Researcher: The target is a homeodomain-like protein from Blyttiomyces helicus, possibly just one domain of it, and the binder is a nanobody.

Target sequence: MAIPEDTPLYDVLAPAEVQTCSALRIQPELYLHIKERVLSEVPKSRFKKVDTKKWFRIDVNKVGVLYDWFRFLGWIPSDDEWTLP

Starting nanobody: QVQLQESGGGLVQAGGSLRLSCAASGHIKRFYAMGWFRQAPGKEREFVGAIYSPGGRTSYADSVKDRFTISRDNAKNTVYLEMNNLKPEDTAVYYCAATRPVRSYGFREDDVDYWGQGTQVTVSS

Folding the sequences together gives this model.
């Protein structure tokens, strides 16, 4: 699924994020909701992939792919690097 | 706290080249984007270029496209701006900037989470 360039959210997503939305067949709005919910939790508590699958009413495999991708990018820290305030 | 420190500015003749560096105190892959803005005397600060952590794609202002190149070295936590064929109108204070991934608004000045102190580039004719 290609994301049209004139979509209101096209300008706010990095090209790799647009590609990920297309590959997972999710709308940019849903992607941003998941991203913001997951990444805002990083400073609040440690969580696992299985926890994130419970937070949304969508295909748990898509959430798991996003979790793995955010971990790969370093946006979700590894256990060694996870500091809480 | 993330700190950004620019270096490499200076005086250069028109047609010359400079390379600016921006060293970060943390892991740069954790940013959403890093890049550069500049401010000439009496003008508003303007976008120069950015590199996005997902995919490593770069974007440039039209005025510097094909003359400037942004790159990064994740091991050194440093982003570079290679400036070639410099013109007097490139004279400005150049600022390194970074955004966090929880913000999804590309690389807009209002969304910048961390700024460097700025480094002066002066291009003489």
């Amino acid at each position: 699924m290609a994301i049209p360039e004139d979509t209101p959210l096209y300008d706010v997503l990095a090209p790799a994020e647009v590609q990920t939305c297309s590959a997972l067949r999710i709308q940019p709005e849903l992607y941003l909701h998941i991203k913001e919910r997951v990444l805002s939790e990083v400073p609040k508590s440690r969580f696992k992939k299985v926890d994130t699958k419970k937070w949304f009413r969508i295909d748990v495999n898509k959430v798991g792919v996003l979790y793995d991708w955010f971990r790969f990018l370093g946006w979700i820290p590894s256990d060694d690097e996870w500091t809480l305030p | 706290q993330v700190q950004l420190q620019e270096s490499g500015g200076g005086l250069v003749q028109a047609g010359g080249s400079l390379r600016l560096s921006c060293a970060a105190s943390g892991h740069i892959k954790r940013f959403y984007a890093m890049g550069w803005f500049r401010q000439a005397p009496g003008k508003e600060r303007e976008f120069v270029g950015a590199i996005y952590s997902p995919g490593g794609r770069t974007s440039y202002a039209d005025s510097v496209k094909d003359r400037f190149t942004i790159s990064r070295d994740n091991a050194k936590n440093t982003v570079y701006l290679e400036m070639n064929n410099l013109k007097p109108e490139d004279t400005a204070v150049y600022y390194c900037a970074a955004t966090r991934p929880v913000r999804s608004y590309g690389f807009r000045e209002d969304d910048v989470d961390y700024w460097g102190q700025g480094t002066q580039v002066t291009v003489s004719s």

Where do they meet?

Modeller: On a mostly helical surface that includes target residues V12 to E17, K35, L39, W69, F72 to W75, and E81. Every contact and binding outcome here comes from predicted structures, with nothing measured. Numbering is sequential along each chain and follows no antibody scheme. Each variant is built on, and compared with, the best design so far, called the reference.

Researcher: Assume the binder takes K to L at position 29 and P to F at position 54. K29, in CDR1, grazes target F72 to W75, while P54, in CDR2, rests against target W69, L73 and W75. Is binding predicted to drop?

Modeller: Yes, it is predicted to drop, so the starting design stays. No reliable pose emerges. Phenylalanine may be too large for the proline's niche, but either substitution could be responsible.

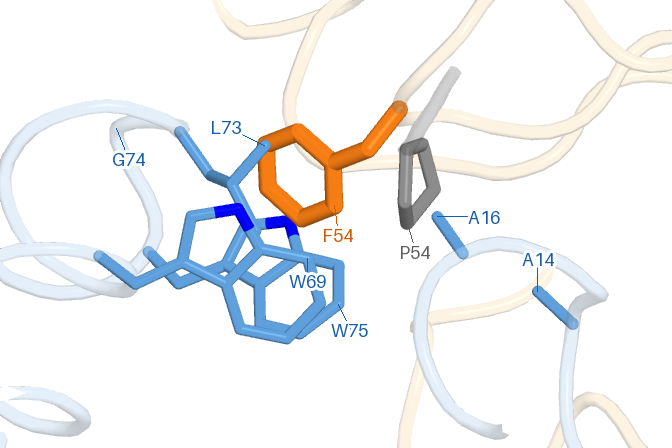
P to F at position 54, overlaid on the earlier pose, with the old side chain gray, the new one orange, and target A14, A16, W69, L73, G74 and W75 blue. These views use one predicted model apiece and draw its polar contacts as dashes; a bond that most other predictions lack is treated as absent in the text.

Researcher: Is there any binding benefit from K to R at position 29 with D to E at position 110? K29 makes only those glancing contacts, and D110, in CDR3, has no stable contact.

Modeller: Yes, a predicted benefit, and this becomes the reference. R29 forms a salt bridge with target E81, while E110 stays out of contact. Binder Y105 gains packing against target I3, and binder Y32 loses its hydrogen bond to the target's V12 backbone. Arginine's longer reach plausibly helps, though neither substitution is tested alone.

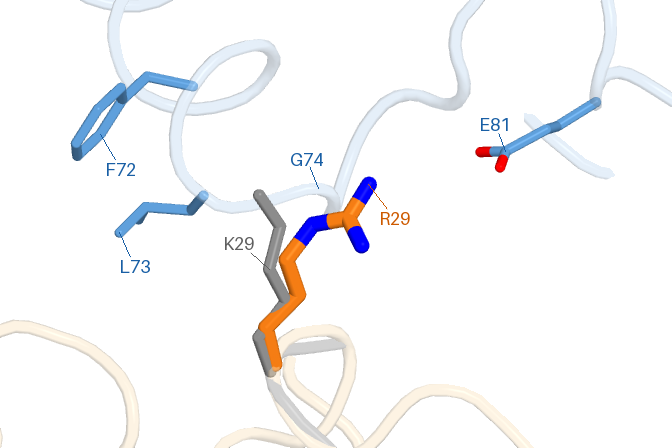
K to R at position 29, with target F72, L73, G74 and E81.

Researcher: Binder Y105, in CDR3, lies against target A2, I3, V12 and L32 and hydrogen-bonds to E36. How would binding shift with Y to V at position 105?

Modeller: It would likely weaken. V105 only brushes target V12, and although binder V102 gains contact with target S40, the backbone of binder F31 loses its hydrogen bond to target W75. Valine probably lacks the reach to cover this patch, and it has no hydroxyl.

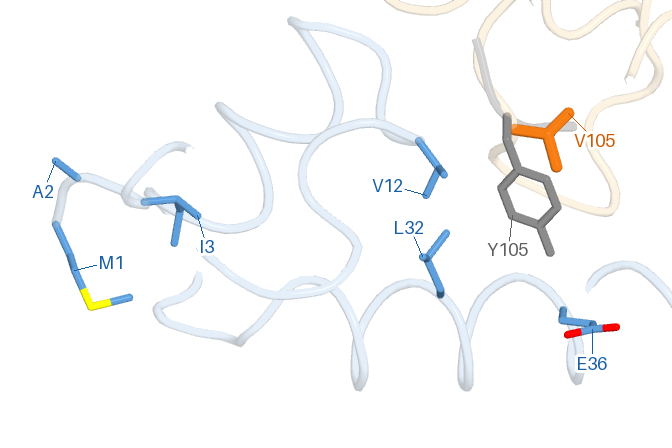
Y to V at position 105, with target M1, A2, I3, V12, L32 and E36.

Researcher: Binder P101, also in CDR3, sits against target L39 and W75, its backbone hydrogen-bonded to K35. Describe how a variant with P to G at position 101 binds.

Modeller: It is predicted to bind far more weakly than the reference, and its placement is uncertain. Proline supplies a nonpolar ring and restricts the backbone. Glycine does neither, so the loop probably loses both packing and shape.

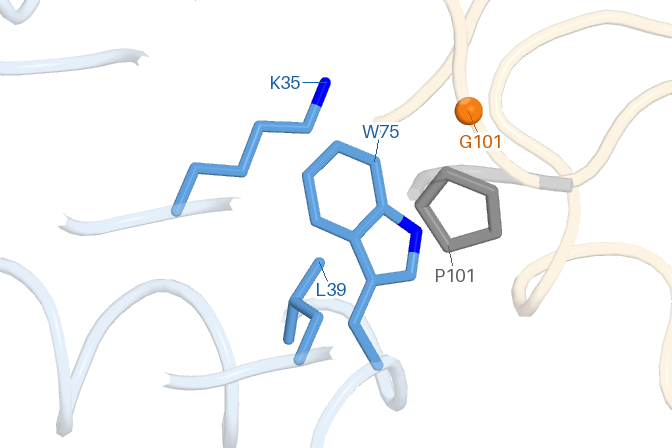
P to G at position 101, overlaid on the earlier pose, with target K35, L39 and W75.

Researcher: Binder R30, in CDR1, contacts target G74 and forms a salt bridge with E81. Assume R to I at position 30 is introduced. Is binding predicted to drop?

Modeller: Yes, it is predicted to drop sharply, with no dependable pose. Isoleucine cannot pair with glutamate, and its short, branched side chain seems a poor replacement at this charged edge.

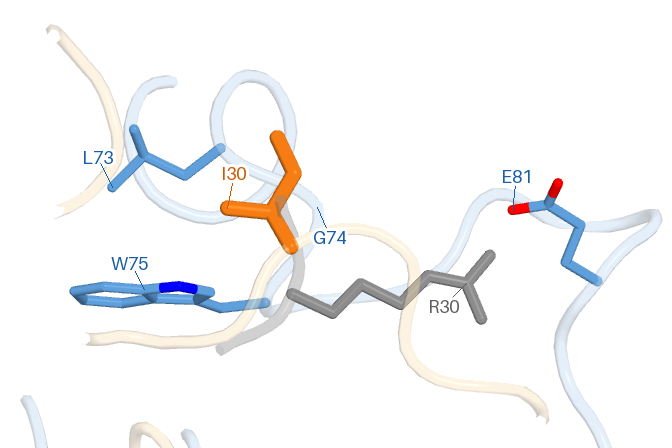
R to I at position 30, overlaid on the earlier pose, with target L73, G74, W75 and E81.

Researcher: Any benefit from Y to S at position 105? The tyrosine still spans target A2, I3, V12, L32 and E36.

Modeller: None. It is a predicted liability, and the binder cannot be placed with confidence. Serine keeps a hydroxyl and valine keeps nonpolar character, yet both fall short, which suggests that the ring's size and reach matter.

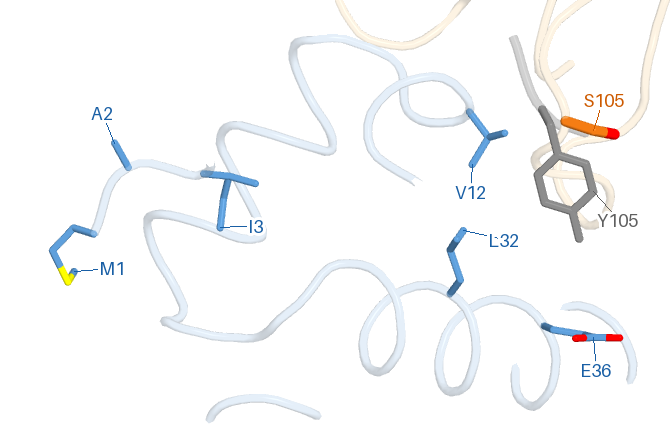
Y to S at position 105, with target M1, A2, I3, V12, L32 and E36.

Researcher: Binder R57, in CDR2, leans on target P15. How would binding shift with R to D at position 57?

Modeller: It would probably strengthen greatly, and this variant becomes the reference. D57 still touches target P15, which begins a helix. Helix starts carry a partial positive charge, so aspartate may suit this spot better than arginine. Elsewhere, binder S104 meets target V12, and binder Y105 trades target I3 for L13 and a backbone hydrogen bond with V12. Binder R30 loses its bridge to target E81, and binder P101 its contact with target L39.

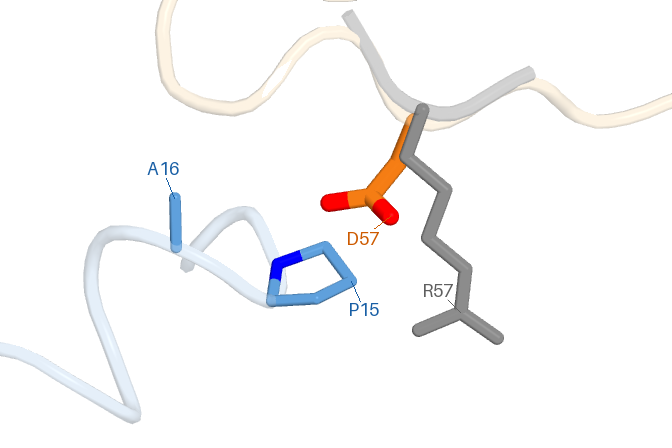
R to D at position 57, with target P15 and A16.

Researcher: Binder R30 now only skims target L73, G74 and W75, and binder S53, in CDR2, skims L73. Describe binding with R to I at position 30 plus S to Y at position 53.

Modeller: It is predicted to be far weaker than for the reference. Both new side chains hardly reach the target, and the pose moves. Binder R29 loses a backbone hydrogen bond to target W75. At target V12, binder S104 loses its packing and binder G106 replaces Y105 as the backbone partner. Isoleucine alone is costly in the earlier variant, so it may contribute here, while the tyrosine's share is unknown.

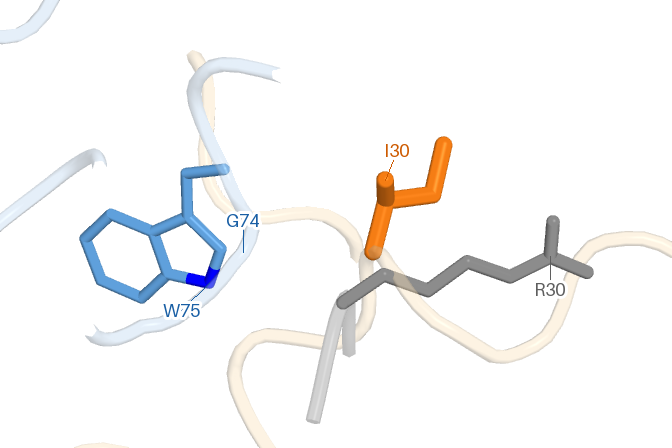
R to I at position 30, with target G74 and W75.

Researcher: Binder R100, in CDR3, makes no lasting target contact. Assume R to L at position 100. Is binding predicted to drop?

Modeller: No, it is predicted to rise, and the substitution is carried forward. L100 makes no lasting contact either. However, binder R30 regains target E81, binder P101 regains target L39, and binder Y52 reaches target P15. Binder S104 and Y105 give up their recently gained contacts with target V12 and L13. The effect looks indirect, perhaps through the shape of the loop.

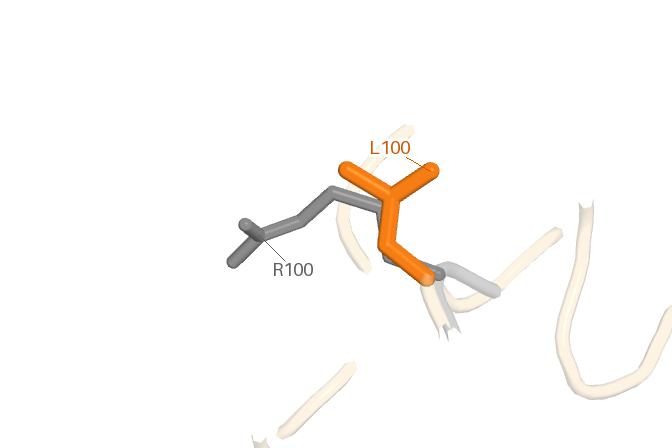
R to L at position 100, with no target residue near enough to draw.

Researcher: Binder Y52, in CDR2, now covers target A14 and P15. Any benefit from Y to V at position 52?

Modeller: None. It is a large predicted liability. V52 keeps target A14 but misses P15, and binder Y32 no longer packs against A14. The broad ring probably both covers this stretch and helps seat Y32.

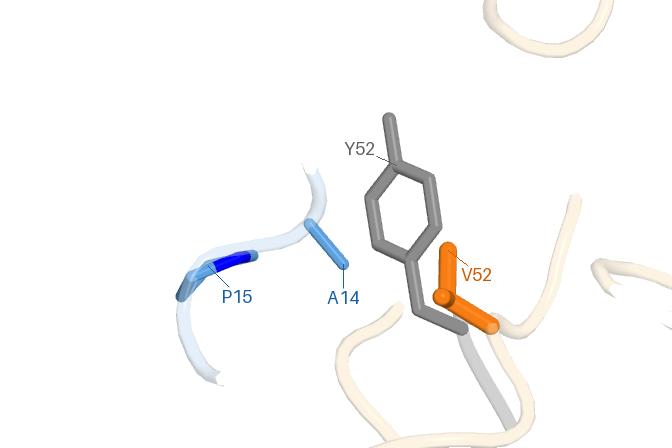
Y to V at position 52, with target A14 and P15.

Researcher: Binder Y32, in CDR1, nestles against target A14, E17 and W75, hydrogen-bonding to E17 and the A14 backbone. Binder P101 engages target K35, L39 and W75. How would binding shift with Y to I at position 32 and P to W at position 101?

Modeller: It would likely weaken severely, and no trustworthy pose is found. Isoleucine cannot make the tyrosine's side-chain hydrogen bonds, and tryptophan may crowd the proline's site. Their effects cannot be separated.

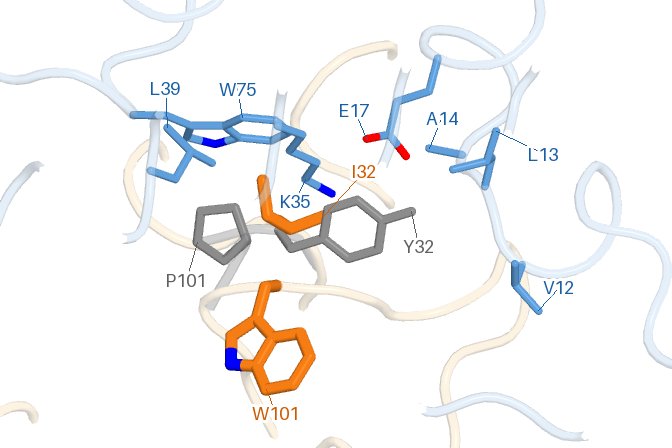
Y to I at position 32 and P to W at position 101, overlaid on the earlier pose, with target V12, L13, A14, E17, K35, L39 and W75.

Researcher: Describe how a variant binds with Y to K at position 52, replacing the ring over target A14 and P15.

Modeller: It is expected to bind far more weakly than the reference. K52 retains only target A14. Binder R30, Y32 and P54 also lose their bridge or packing with target E81, A14 and W69, respectively. With valine also faring poorly, neither length nor nonpolar character alone appears to replace the flat ring.

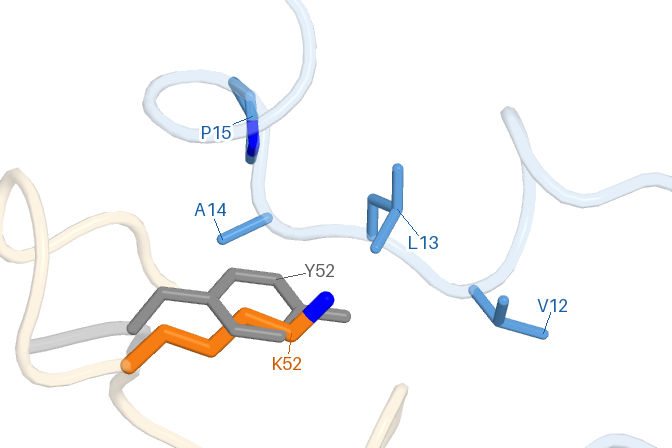
Y to K at position 52, with target V12, L13, A14 and P15.

Researcher: Binder D57 rests on target P15. Assume D to L at position 57. Is binding predicted to drop?

Modeller: Yes, a steep drop is predicted, and the pose becomes uncertain. Leucine has roughly aspartate's shape without its charge. Since aspartate also outdoes arginine, a negative charge near the helix start is the likely advantage.

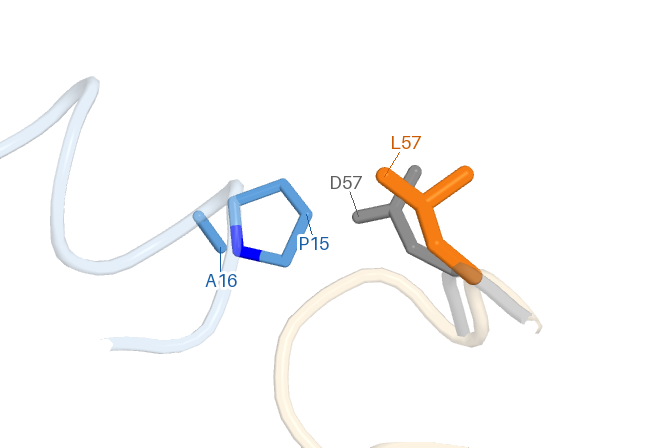
D to L at position 57, with target P15 and A16.

Researcher: Any benefit from P to V at position 101 with V to K at position 102? The proline contacts target K35, L39 and W75, and V102 touches target S40.

Modeller: None. The pair is a major predicted liability, with no well-defined pose. Every variant lacking this proline fares badly, consistent with a need for its rigid ring, although the lysine could also contribute.

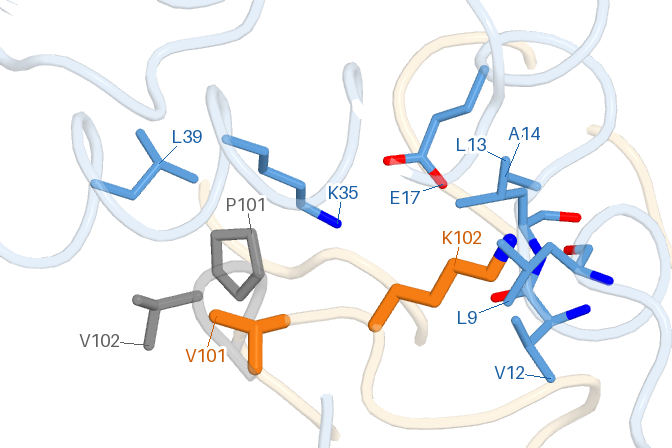
P to V at position 101 and V to K at position 102, overlaid on the earlier pose, with target L9, V12, L13, A14, E17, K35 and L39.

Researcher: How would binding shift with M to V at position 34, in CDR1, and D to S at position 111, in CDR3? Neither original residue consistently touches the target.

Modeller: It would likely weaken. The new residues make no consistent contact either, so the contacts do not explain the result.

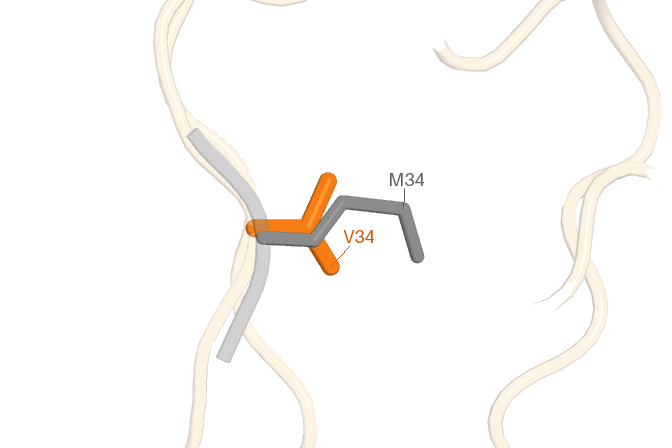
M to V at position 34, with no target residue near enough to draw.

Researcher: Binder R30 pairs with target E81, and binder V102 sits against target S40. Describe binding with R to W at position 30 and V to R at position 102.

Modeller: It is predicted to be much weaker than for the reference. W30 merely grazes target G74 and W75, and binder F31 loses its backbone hydrogen bond to W75, although R102 contacts target L39 and S40. Losing the arginine at position 30 is a plausible cause, but this variant does not isolate it.

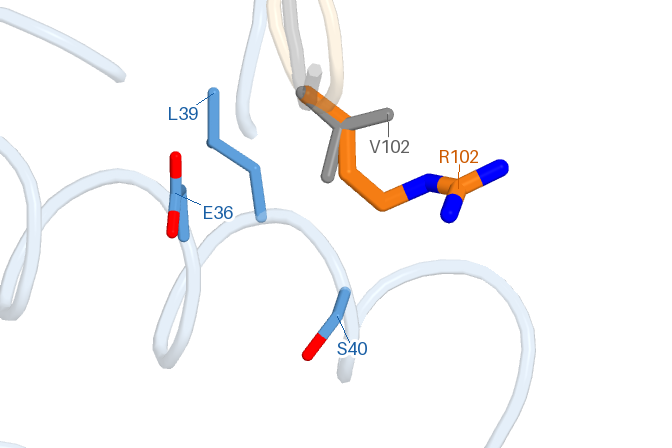
V to R at position 102, with target E36, L39 and S40.

Researcher: Binder F31, in CDR1, hydrogen-bonds to target W75 through its backbone. Assume F to I at position 31. Is binding predicted to drop?

Modeller: Yes, it is predicted to drop. I31 keeps that bond, but binder R30 loses its bridge to target E81, and binder V102 leaves target S40. The phenyl ring may help position these loops from within the binder.

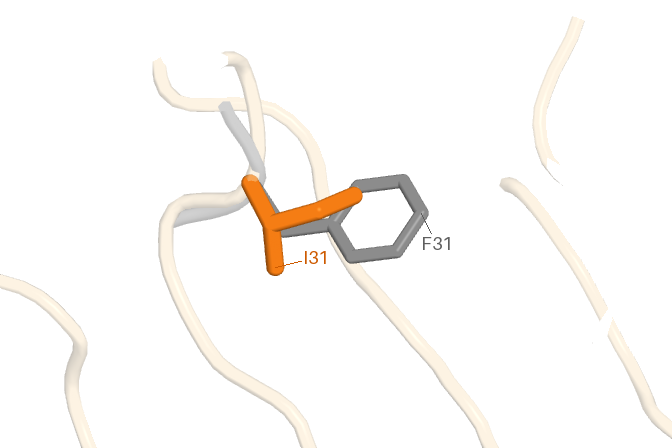
F to I at position 31, with no target residue near enough to draw.

Researcher: Which design comes out best overall?

Modeller: The one carrying K to R at position 29, R to D at position 57, R to L at position 100 and D to E at position 110. It is predicted to bind far better than the start, with a confidently modelled interface. In it, R29 hydrogen-bonds to the backbone of target F72, and R30 holds the salt bridge to target E81.

Final nanobody: QVQLQESGGGLVQAGGSLRLSCAASGHIRRFYAMGWFRQAPGKEREFVGAIYSPGGDTSYADSVKDRFTISRDNAKNTVYLEMNNLKPEDTAVYYCAATLPVRSYGFREEDVDYWGQGTQVTVSS

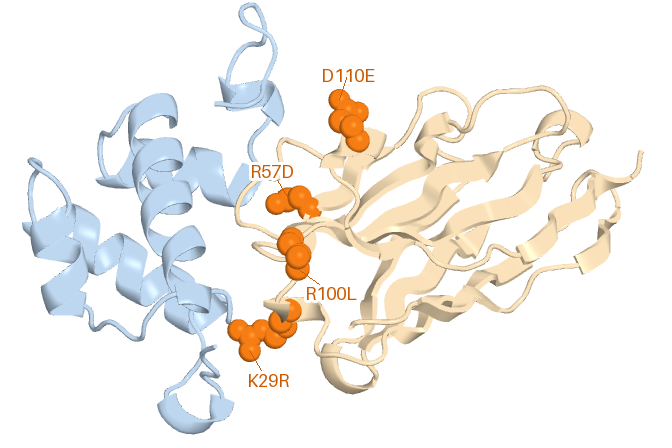
The whole final complex, with the target pale blue, the binder pale orange, and side chains that differ from the start as orange spheres.

Researcher: What does this target want from a binder?

Modeller: The predictions favor rings against its nonpolar surface: binder P54 on target W69, L73 and W75, binder P101 on target L39 and W75, and binder tyrosines 32, 52 and 105 along target V12 to E17, with Y32 adding hydrogen bonds. Single substitutions support Y52, P101 and Y105, whereas Y32 and P54 are changed only alongside other residues.

They also favor well-placed charges, with arginine at binder position 30 facing target E81 and aspartate at position 57 by the helix start at target P15. Behind the interface, they prefer phenylalanine to isoleucine at position 31 and leucine to arginine at position 100. They argue against replacing the proline at 101, removing the rings at 52 or 105, and putting hydrophobic side chains at 30 or 57.